Q: The target is a DUF2384 domain-containing protein from Rhodanobacteraceae: MNAIEEGVLSMHNSESFKHMGARLEELHAAREQAAFAAFSMLEERWNEFSDMLIIGLGDRTRAVWWMCTRQRSLEGKNAYQVIADGEQDRLWDVVEDLCGTQEC

The starting minibinder is: SRMSEEEFEELLRRLRERFEELARSEEDRRLFEEMERSLREKYEEMPDVAVIYVRAGKLARKFSPEIRSALYEVVKERA

Predicted starting complex, target first:
Amino acid sequence: MNAIEEGVLSMHNSESFKHMGARLEELHAAREQAAFAAFSMLEERWNEFSDMLIIGLGDRTRAVWWMCTRQRSLEGKNAYQVIADGEQDRLWDVVEDLCGTQEC
Amino acid sequence: SRMSEEEFEELLRRLRERFEELARSEEDRRLFEEMERSLREKYEEMPDVAVIYVRAGKLARKFSPEIRSALYEVVKERA
């Protein structure tokens, strides 16, 4: 492959990967925005729990992502799904257990 | 972070102060004695600020709404 062909191939790959990267960044930003917006709603609707979660995990950003993450202790659900199922009291027990085992 | 004995006793003092302002029944008093016992047991096991405050918040939920709100305000302050 000569230098001209390598340059064209590199330019084509660079353009394709720029598009893929840009699309992935858009989806990441949308997910991040949704995660923080959901947590703001949690703070408004159930301030006692959101404050406790921030205390237990050490900062608000960790609490934001913990709420969105599928948890083995929640049988593969995230915390918003547990609240939607009406089982929100379980969340206090789960956070306490994590802190008690020093996994917070 | 590690919670000193002084910090722990101050937390209990603040909780009791707010509880005594609002307590009205023997059931209230029984729940508060259980809260103190549970917090002391946990403190002896793991004197960590986050652990103790999370347990205090969990235990406060067992009280009637008025007492629960007052106890939770103490928990939120994180002395």

A: All structures and binding effects discussed here are predictions rather than measurements.

Q: Binder Y72, in helix 4, rests against target E48 and hydrogen-bonds to the backbone of target E48 and M52. Is the Y72D mutant predicted to bind worse?

A: Yes, far worse, with no reliable bound structure. Aspartate removes the ring and probably brings a repulsive charge near target E48.

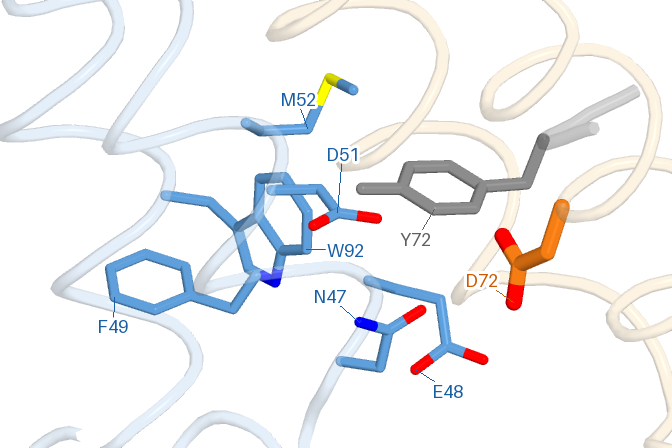
Y72D near target E48, D51 and M52, with the old side chain gray, the new one orange and target residues blue. Throughout, dashed lines are the polar contacts of just the one model drawn; only those that persist from model to model count as bonds in the text.

Q: Binder G57, in helix 3, grazes target W92. Should G57D be considered a predicted downgrade?

A: Yes, a large one. Its placement is uncertain, but a charge may fit poorly beside the tryptophan.

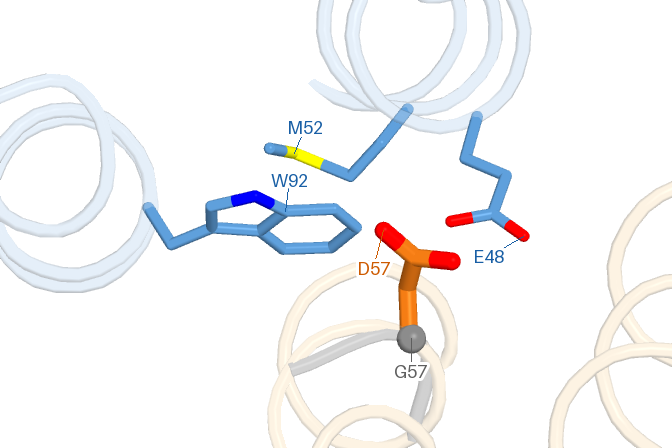
G57D, overlaid on the parent's pose, near target M52 and W92.

Q: Next come R55V, K58R, R68E and V75L together. Binder R55 and K58 form salt bridges with target E96, and K58 also contacts target D93 and W92. Binder R68 has no stable partner, and V75 brushes target I55. Upgrade or downgrade?

A: A steep predicted downgrade, without a dependable pose. Losing positive charge against an acidic surface may hurt, but no single mutation can be blamed.

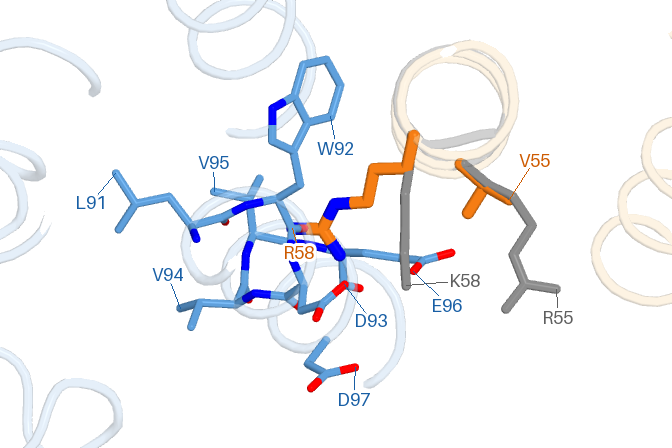
K58R and R55V, overlaid on the parent's pose, near target W92, D93 and E96.

Q: Binder A50 and Y53 skim target I55, with A50 also near target G56. Binder V51 sits against target C99, and K76 pairs with target D51. What are A50I, V51E, Y53V and K76M together likely to do to binding?

A: Likely diminish it greatly. No convincing complex emerges. Charging a nonpolar contact and removing a salt bridge are both plausible causes.

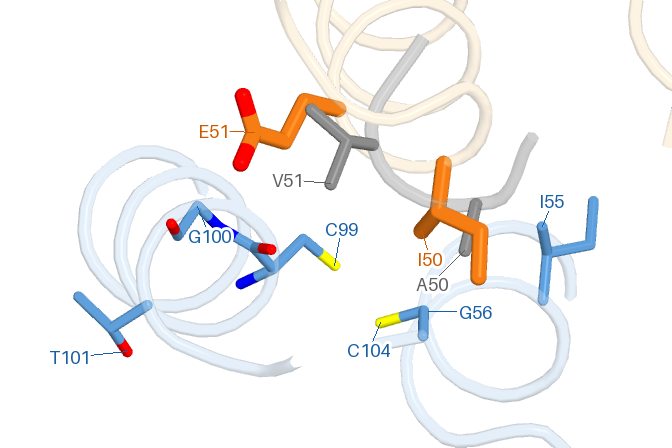
A50I and V51E near target I55, G56 and C99.

Q: Binder K42, in helix 2, makes no lasting target contact. Is K42M deleterious?

A: Yes, it is predicted to be, and the pose is uncertain. The parent's contacts don't explain this, though the lysine's charge may help at a distance.

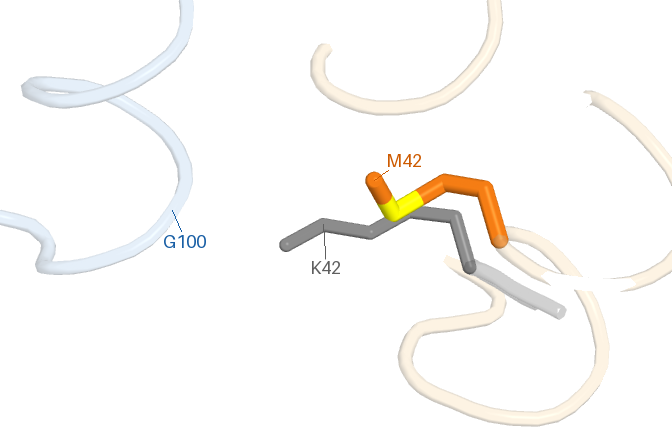
K42M near target G100.

Q: Binder R68, in helix 4, also lacks a steady partner. Is R68W expected to bind worse than the parent?

A: Yes, worse, with no trustworthy pose. Perhaps positive charge is useful near target E48.

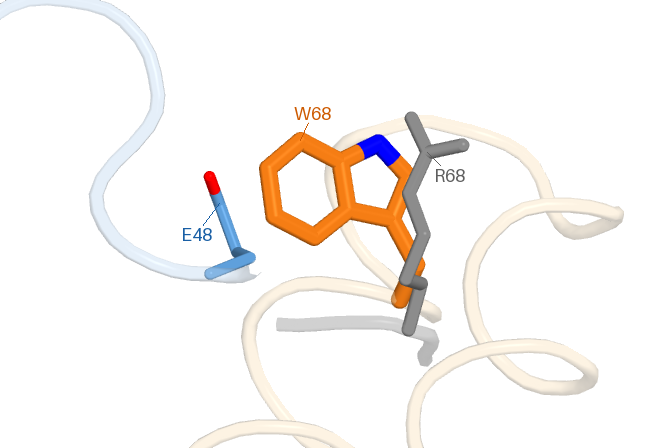
R68W near target E48.

Q: Binder K76, in helix 4, lies against target D51 and forms a salt bridge with it. Should K76Y count as a downgrade?

A: Yes, a predicted downgrade. Its contacts can't be read reliably, but tyrosine cannot supply that charge pair.

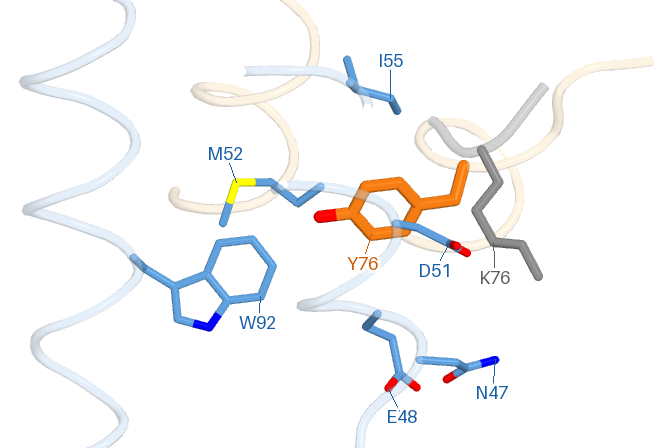
K76Y near target D51 and I55.

Q: Binder R55 pairs with target E96, K58 with target D93 and E96, and R61 with target D89. The last two also touch target W92, while binder R78 touches target I55. Is combining R55H, K58R, R61F and R78L an upgrade or a downgrade?

A: A large predicted downgrade, with no settled pose. Losing several arginines may weaken attraction to the target, though their effects can't be separated.

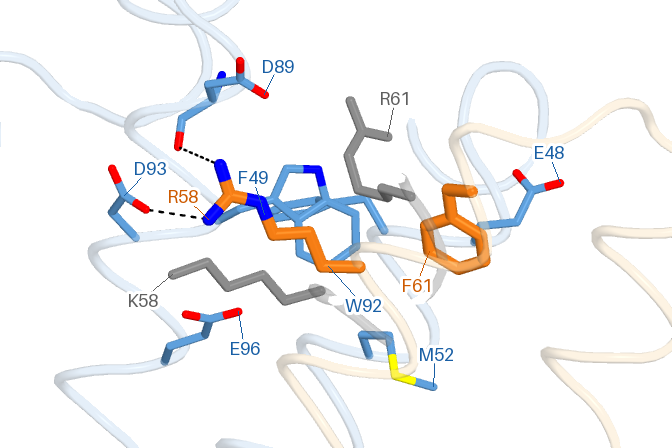
K58R and R61F near target D89, W92, D93 and E96.

Q: What is G57R likely to do, where the binder's glycine only brushes target W92?

A: Likely diminish binding sharply, again with an uncertain pose. Both charges fare badly here, suggesting a tight, nonpolar space.

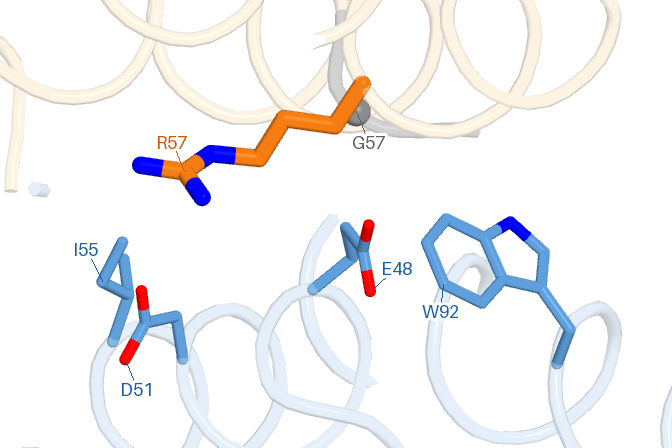
G57R near target E48, D51 and W92.

Q: Y72F removes the hydroxyl from the binder tyrosine that touches target E48 and bonds to the target backbone. Is that deleterious?

A: No, it is predicted to be advantageous, and this mutant becomes the parent. F72 lies against target E48 and W92. Binder R68 gains a salt bridge to target E48, while binder V54 loses contact with target V95. The ring apparently matters more than the hydrogen bonds.

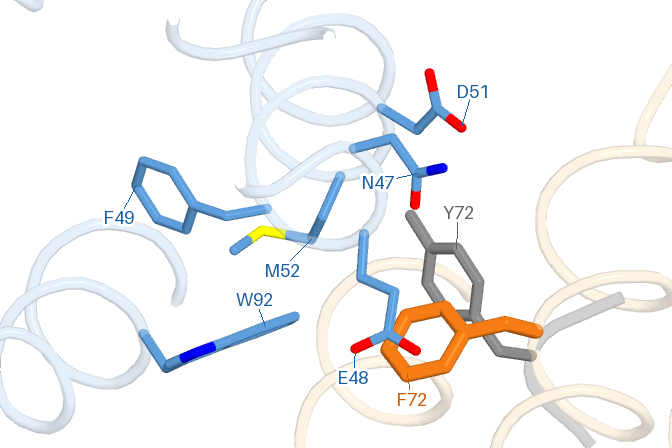
Y72F near target E48, M52 and W92.

Q: Binder A50, in helix 3, lightly touches target I55 and G56. Is A50L predicted to bind worse?

A: Yes, far worse, with no reliable pose. Leucine may be too bulky for this parent's arrangement.

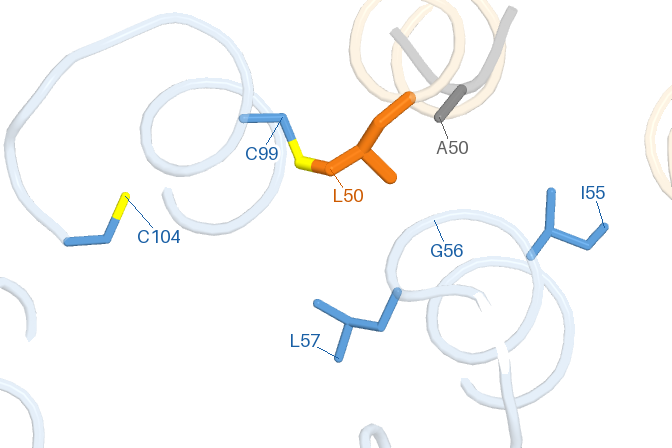
A50L near target I55, G56 and C99.

Q: Binder F72 sits against target E48 and W92. Should F72W be considered a downgrade?

A: Yes, the prediction is a downgrade. W72 touches target E48, D51 and M52, but no longer W92, and binder R68 loses its salt bridge to target E48. The larger ring may disturb the local fit.

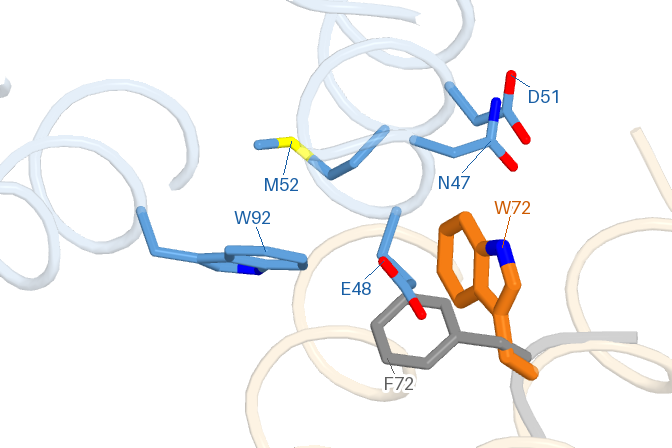
F72W near target E48, D51, M52 and W92.

Q: Binder D48, in a loop, and I52 have no steady target contacts. Binder Y53 grazes target I55, and G57 grazes target W92. Are D48N, I52V, Y53L and G57A together an upgrade or a downgrade?

A: A predicted upgrade, and all four carry forward. N48 hydrogen-bonds to the backbone of target C104, L53 packs against target I55, and A57 against target M52. V52 stays out of contact. Binder S1 and A50 also reach target C104, and binder A79 meets target I55. Snugger packing may help, but no one mutation earns the credit.

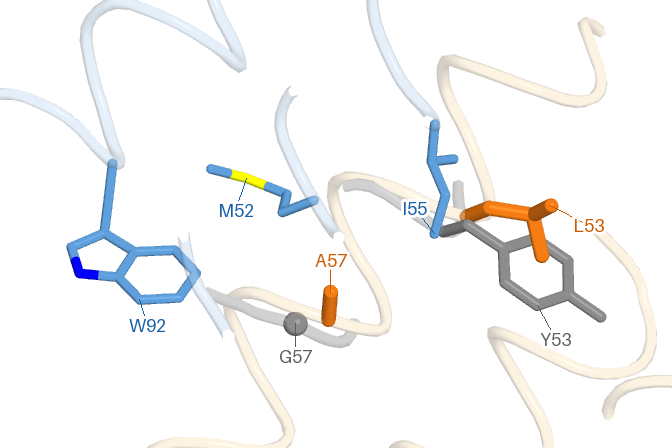
G57A and Y53L near target M52, I55 and W92.

Q: Binder R61, in helix 3, forms a salt bridge with target D89 and leans on target W92. What is R61Q likely to do?

A: Likely enhance binding, so it joins the parent. Q61 still touches target W92 and trades the salt bridge for a hydrogen bond to target W46. Binder K42 now pairs with target E96, and binder A50 and V54 reach target C99 and V95. The binder loses the contacts of N48 with target C104, L53 with target I55, and K58 with target E96. This suggests the interface shifts into a better overall fit.

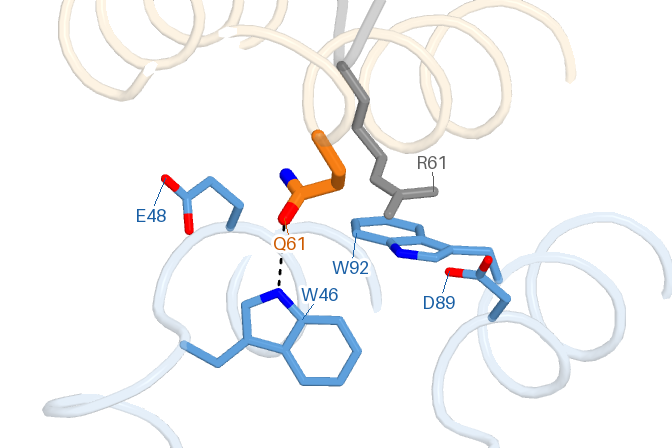
R61Q near target W46, D89 and W92.

Q: Binder A50 now rests against target C99 and C104. Is A50L deleterious in this parent?

A: No, here it is predicted to be advantageous, and it is kept. L50 packs against target C99. Binder K58 gains contact with target D89, while binder V54 leaves target M52. The intervening mutations probably repositioned this site, making room for the leucine that fared so badly before.

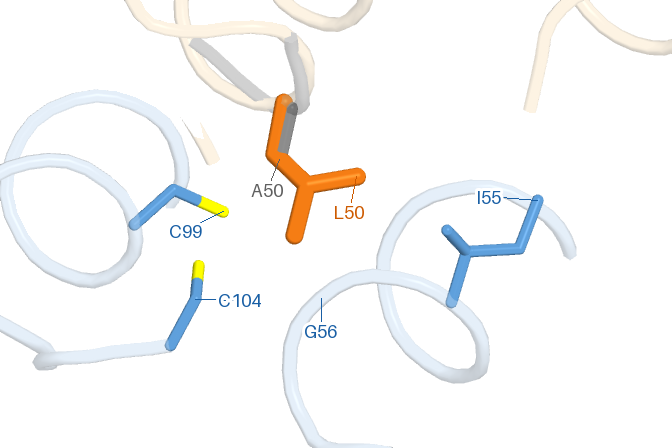
A50L near target C99 and C104.

Q: Binder M46 touches target G100, L50 touches target C99, V54 touches target V95 and E96, and K76 pairs with target D51. Is the mutant with M46A, L50H, V54Q and K76L expected to bind worse?

A: Yes, far worse. A46 loses contact, and L76 only skims the target, without the salt bridge. H50 touches target C99 and C104, while Q54 touches target M52 and E96 and bonds to the M52 backbone. Those contacts apparently can't offset the lost nonpolar packing and charge pair, though the cause isn't isolated.

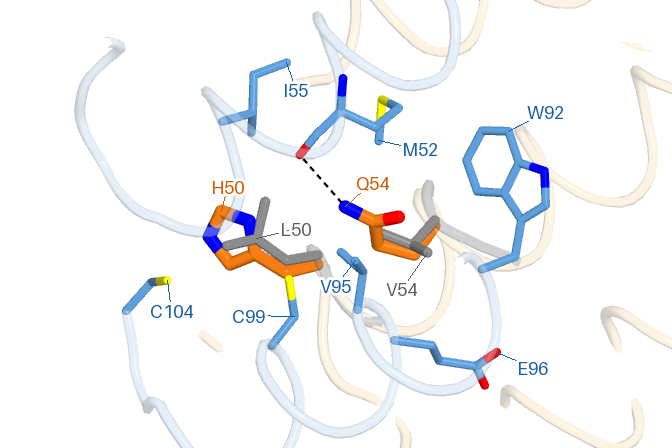
V54Q and L50H near target M52, V95, E96 and C99.

Q: Which design is best overall?

A: The one carrying D48N, A50L, I52V, Y53L, G57A, R61Q and Y72F. It has a confidently modelled interface and is predicted to bind far better than the start: SRMSEEEFEELLRRLRERFEELARSEEDRRLFEEMERSLREKYEEMPNVLVVLVRAAKLAQKFSPEIRSALFEVVKERA

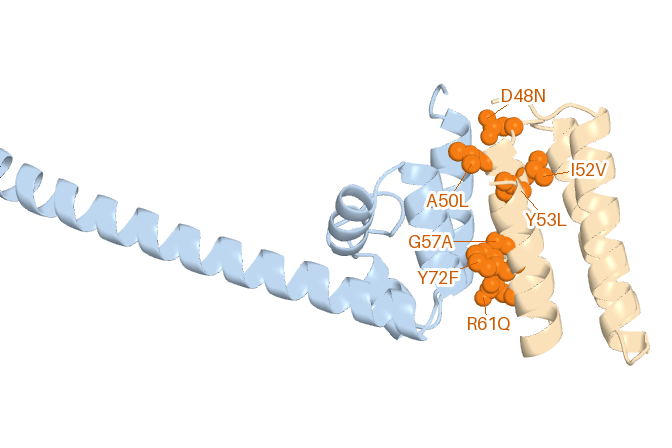
The final complex, with the target pale blue, the binder pale orange and side chains that differ from the start as orange spheres.

Q: What does this target want from a binder?

A: The predictions favor a nonpolar center bordered by positive charges. Binder M46, L50, V51 and V54 cover the target's V95, E96, C99 and G100. Binder A57 fits beside target W92, and binder F72 and V75 lie against target M52. Around them, binder K42 and R55 pair with target E96, K58 with target D93, R68 with target E48, and K76 with target D51. At binder position 61, neutral glutamine reaching target W46 is preferred to arginine.

The models favor phenylalanine over tyrosine or tryptophan at binder position 72, and a small, uncharged residue at 57. They argue against aspartate at 72 and against replacing the positive side chains at 42, 68 or 76 with hydrophobic ones. Extra bulk at 50 is favored only once the surrounding interface accommodates it.